# Substitutions in a minibinder against a phosducin domain-containing protein

The target was a phosducin domain-containing protein from the fungal order Harpellales, and its sequence here may represent a single domain. All structures and effects on binding described below were computed, with none measured in a laboratory.

Target sequence: MSTNEISDDDSIFNELEDDDDYQRLVGQRKQQMKEEYDRIMAMKASGYGQYEEIVSEKDLMTTIAKTPNIVVHFCHPQFSTCKILDFHLQNIAQEYFEVRFVRSNVENTPFLVKKLGIKVLPHLIVYKDAKLVDRLVGFDALGNSEKFETKTLVKWLEKTGILTEKIES

Starting binder, 80 residues: SEEDLEKIRTFLEDPAVVQGTSTIKEIEEKYQKAANGDKELYDKYLKGAEEFMKEYDEVREEVREAKRSGRPSSILNFRQ

The site combined a largely helical surface, including target M61, P110 and F111, with a neighbouring loop around K119 and L121. The starting binder met the former with its first and third helices and the latter with its tail. Each candidate was built from, and compared with, the best design so far, called the incumbent.

## T10I and R60Y

With T10I and R60Y, the candidate was expected to bind about as well as the starting design. Binder position 10, in helix 1, had no steady contact in either form. In helix 3, R60 had formed a salt bridge with target E57, hydrogen-bonded to the N108 backbone and rested on P110. Tyrosine replaced the salt bridge with a hydrogen bond and packing, and kept the rest, suggesting a roughly even trade. Neither substitution was retained.

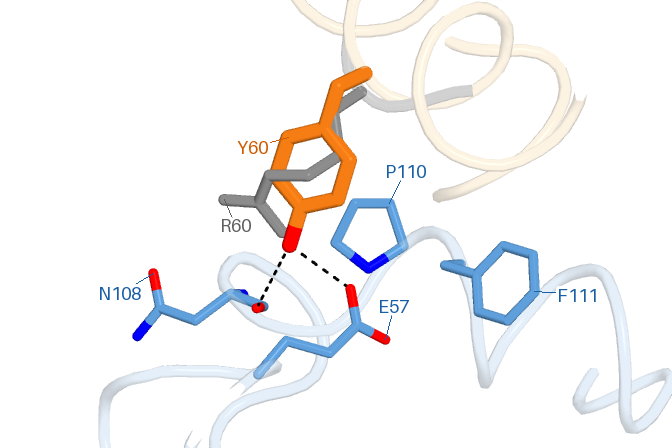
R60Y beside target E57, N108, P110 and F111, with the old side chain gray, the new one orange and target residues blue. The close-ups each come from a single predicted structure, whose polar contacts are dashed; the text follows the consensus of the predictions, so the two can differ.

## Y56W and V63W

The candidate carrying Y56W and V63W was expected to be a far weaker binder. In helix 3, Y56 had packed against target E57, K58, M61 and F111, and V63 against P110. With both tryptophans present, the binder could not be placed reliably. Their bulky rings may have crowded a closely fitted surface, although either could have been responsible. The incumbent stayed.

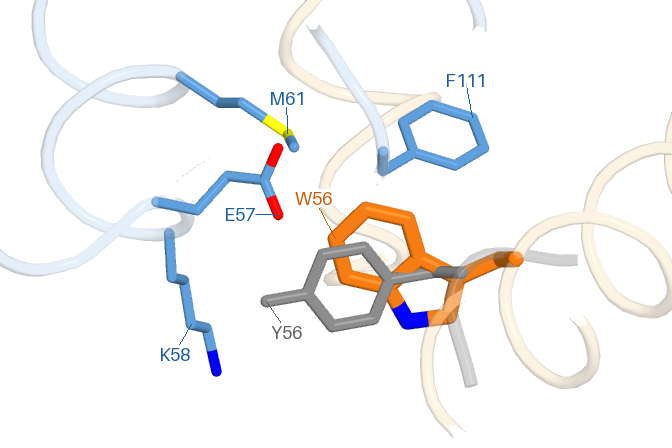
Y56W with target E57, K58, M61 and F111.

## L5V and L12Y

Predicted binding was essentially unchanged by L5V and L12Y, both in helix 1. Binder L5 had only grazed target L132, whereas valine packed against K131 and L132. Position 12 moved from target M61 to T62. These rearranged contacts brought no evident advantage, and the pair was dropped.

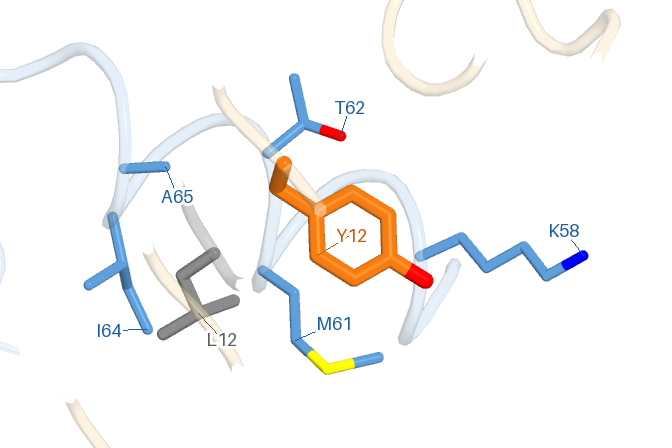
L12Y near target M61, T62 and their neighbours.

## D14W

D14W gave a candidate expected to be a far stronger binder. The aspartate, in helix 1, had made no steady contact. Tryptophan packed against target K58 and M61 and hydrogen-bonded to T62. An indole plausibly suited this patch because its broad face can cover methionine and the hydrocarbon stem of lysine while its NH donates a hydrogen bond.

The pose also shifted. Binder E13 gained packing against target A65 and a salt bridge with K66, while binder R9 came near that like-charged lysine and F52 left target M61. The benefit may therefore have reflected the new seating as well as the ring itself. This candidate became the incumbent.

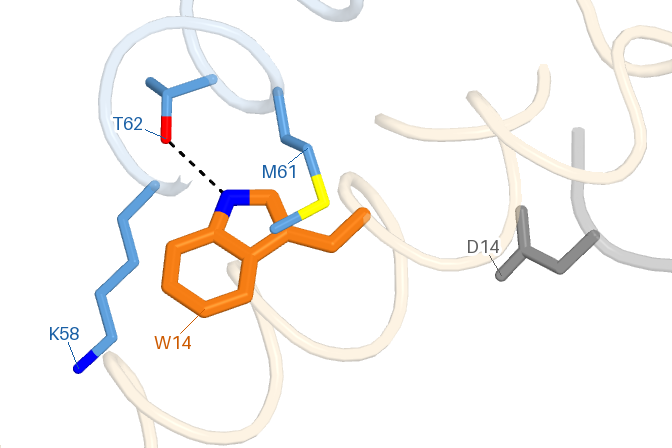
D14W with target K58, M61 and T62, the old binder laid onto the new pose.

## P15D and R60Y

Adding P15D and R60Y produced a candidate expected to be a stronger binder. Position 15, in helix 1, made no steady contact before or after. Y60 again exchanged the salt bridge to target E57 for a hydrogen bond, preserving the contacts with N108 and P110.

The contacts did not readily explain the gain. Removing proline may have favoured the helix, or tyrosine may have suited the shifted pose, but neither substitution was tried alone. Both joined W14 in the new incumbent.

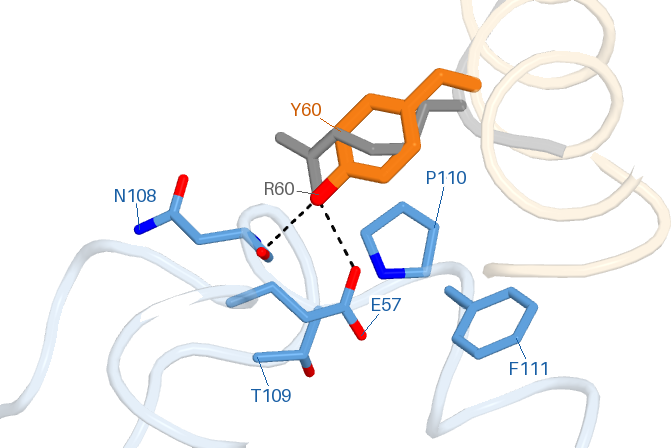
R60Y with target E57, N108, P110 and F111.

## V18A and S22W

The V18A and S22W candidate was expected to be neither a stronger nor a weaker binder. In helix 1, alanine still reached target F111 and K115, as valine had. In the following loop, tryptophan merely brushed target D129, A130 and K131, like the serine before it, so its extra surface apparently went unused. Neither was kept.

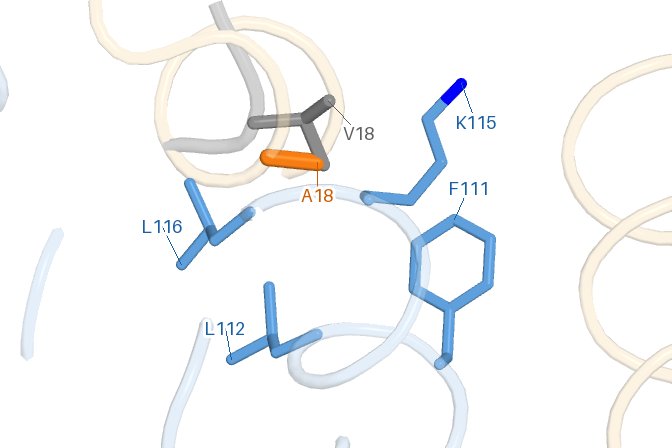
V18A beside target F111, L112, K115 and L116.

## K67R

K67R left predicted binding about level. The lysine, in helix 3, had scarcely reached target E107, while arginine made a salt bridge with it and a hydrogen bond to its backbone. Such interactions at an interface edge compete with water, which may explain the lack of benefit. The incumbent kept K67.

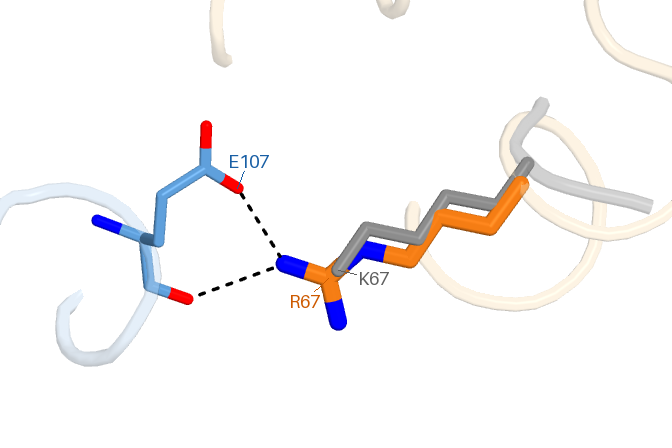
K67R and target E107.

## K67H and F78I

Together, K67H and F78I were expected to make little difference to binding. Histidine lost the marginal contact with target E107. In the binder's tail, F78 had packed against target V106, V113, I118, K119 and L121. Isoleucine retained V106, V113 and L121, exchanging the others for V120. This greasy patch seemed to accept a branched side chain as well as a ring. The incumbent was unchanged.

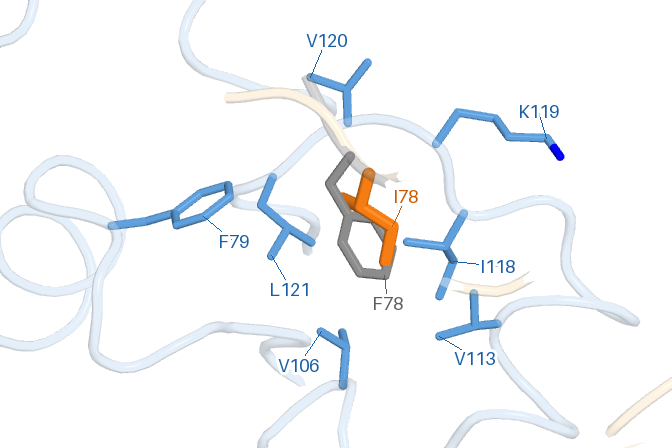
F78I among target V106, V113, I118, K119, V120 and L121.

## N77Q and R79K

The tail substitutions N77Q and R79K gave a candidate expected to match the incumbent. Binder position 77 stayed in only faint contact with target K119. Position 79 retained its backbone hydrogen bonds to the target backbone at K119 and L121, which use atoms common to arginine and lysine. Neither substitution went forward.

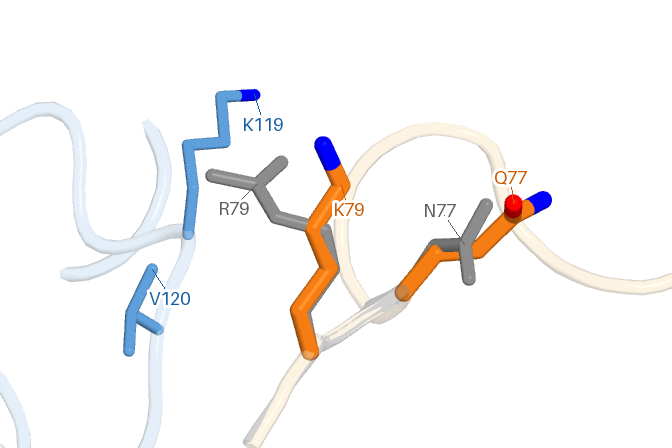
R79K and N77Q beside target K119 and V120.

## I24L

No appreciable change in binding was predicted for I24L. In helix 2, both isomers packed against target D129 and A130 and made a backbone hydrogen bond with D129. Neighbouring binder T23 lost its packing on target D129 and K131 without apparent cost. Isoleucine remained.

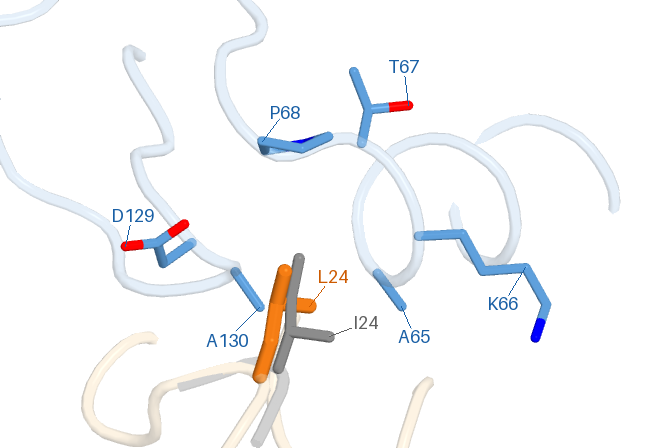
I24L near target P68, D129 and A130.

## R79L

With R79L, the candidate was expected to be a comparable binder. The backbone bonds to target K119 and L121 disappeared. Leucine instead packed against target H76, F79 and V106, with a backbone hydrogen bond to target Q78, while binder L76 left target E107, P110 and V113. The tail apparently had another, similarly favourable arrangement. The incumbent kept R79.

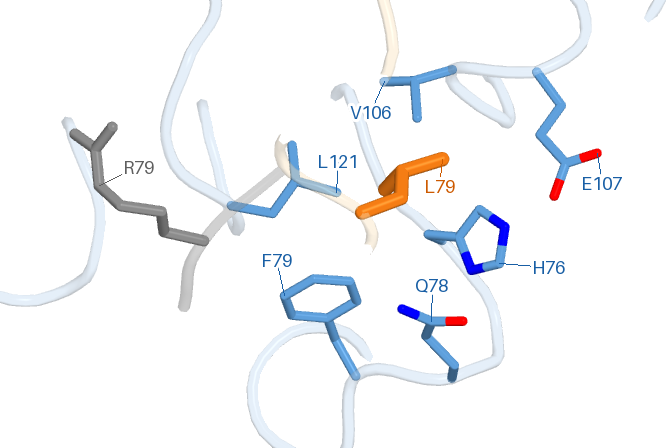
R79L with target H76, Q78, F79, V106 and L121, the old binder laid onto the new pose.

## W14E and S22T

A far weaker binder was expected from W14E and S22T. Glutamate at position 14 still touched target M61 but lost the packing on K58 and the hydrogen bond to T62. Loop position 22 remained peripheral, grazing target A130 and K131. Although the substitutions came together, the earlier effect of D14W alone pointed to the lost indole as the likelier cause. Both were discarded.

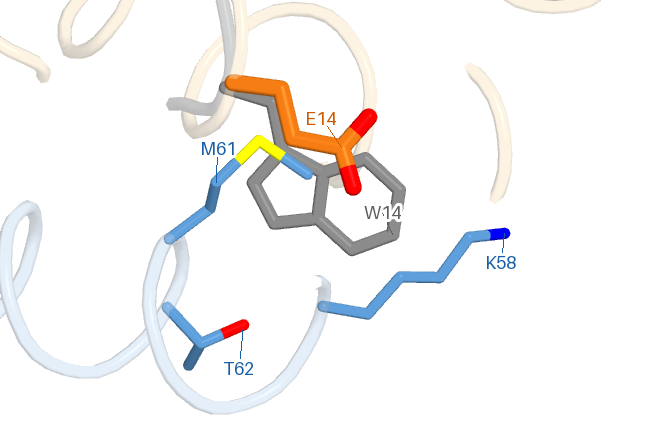
W14E with target K58, M61 and T62.

## I24L and Y56F

The combination of I24L and Y56F was expected to leave binding much as it was. L24 kept its contacts with target D129 and A130 and added P68. F56 preserved the packing on target K58, M61 and F111 and also reached E57, suggesting that the ring mattered more than the tyrosine hydroxyl. The incumbent stood.

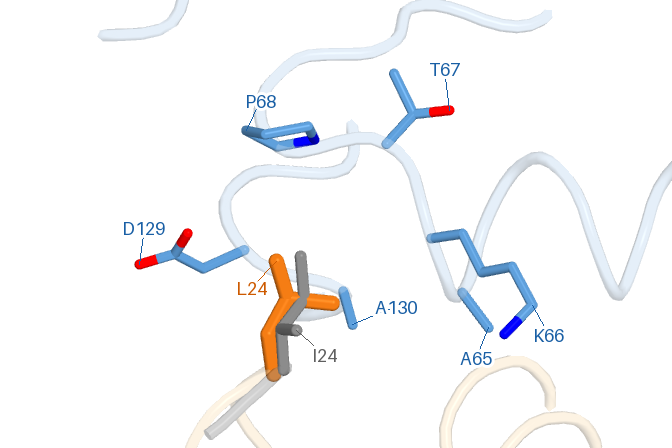
I24L with target A65, P68, D129 and A130.

## V63M

V63M was expected to yield an equivalent binder. Both valine and methionine rested on target P110, so the longer, flexible side chain was accommodated in helix 3 without finding another partner. It was not adopted.

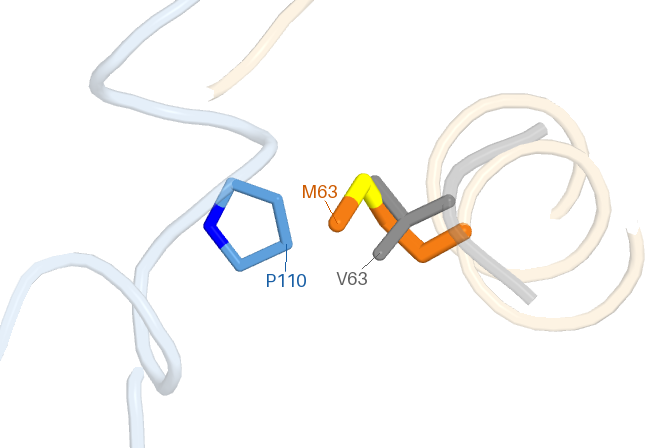
V63M against target P110.

## A16W and F52V

The candidate with A16W and F52V was expected to be a weaker binder. In helix 1, A16 had hardly reached target A130, whereas tryptophan packed against A65 and A130. In helix 3, the smaller V52 still met target F111. However, binder E13 lost its salt bridge to target K66, and W14 its hydrogen bond to T62. The added bulk may have displaced helix 1, or the smaller residue may have loosened the binder's packing. Neither was retained.

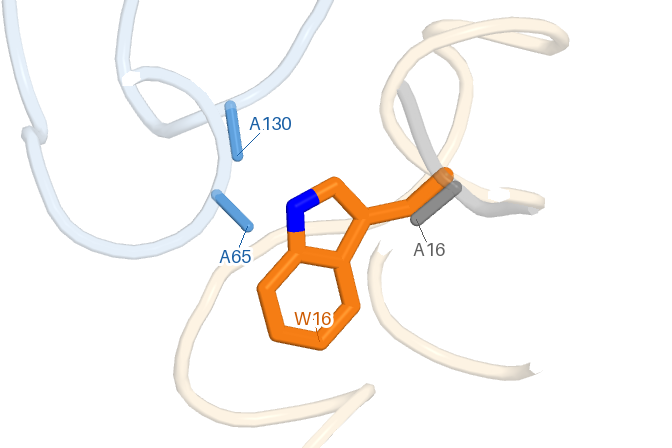
A16W beside target A65 and A130.

## The final design and what the target favours

The best design carried D14W, P15D and R60Y. It had a confidently modelled interface and was expected to be a far stronger binder than the starting design.

Final sequence: SEEDLEKIRTFLEWDAVVQGTSTIKEIEEKYQKAANGDKELYDKYLKGAEEFMKEYDEVYEEVREAKRSGRPSSILNFRQ

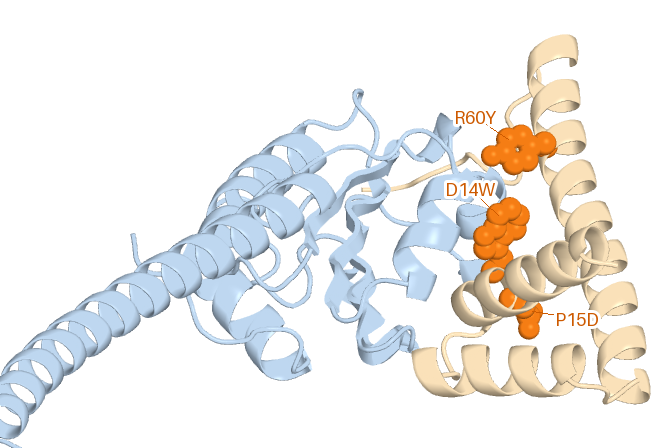
The whole final complex, with the target pale blue, the binder pale orange and side chains that differ from the start as orange spheres.

Above all, the predictions favoured tryptophan at binder position 14, covering target K58 and M61 and hydrogen-bonding to T62. In helix 3, they supported tyrosine or phenylalanine at 56 against target M61 and F111, and valine or methionine at 63 against P110. Y60, bridging target E57, N108 and P110, was favoured only in company with D15 and W14.

Binder position 78 accepted phenylalanine or isoleucine against target V106, V113 and L121, and position 24 accepted isoleucine or leucine beside target D129 and A130. Varying peripheral positions 22, 67 and 77 brought no predicted gain. The choices to avoid were an acidic residue at 14, tryptophans at both 56 and 63, and A16W combined with F52V.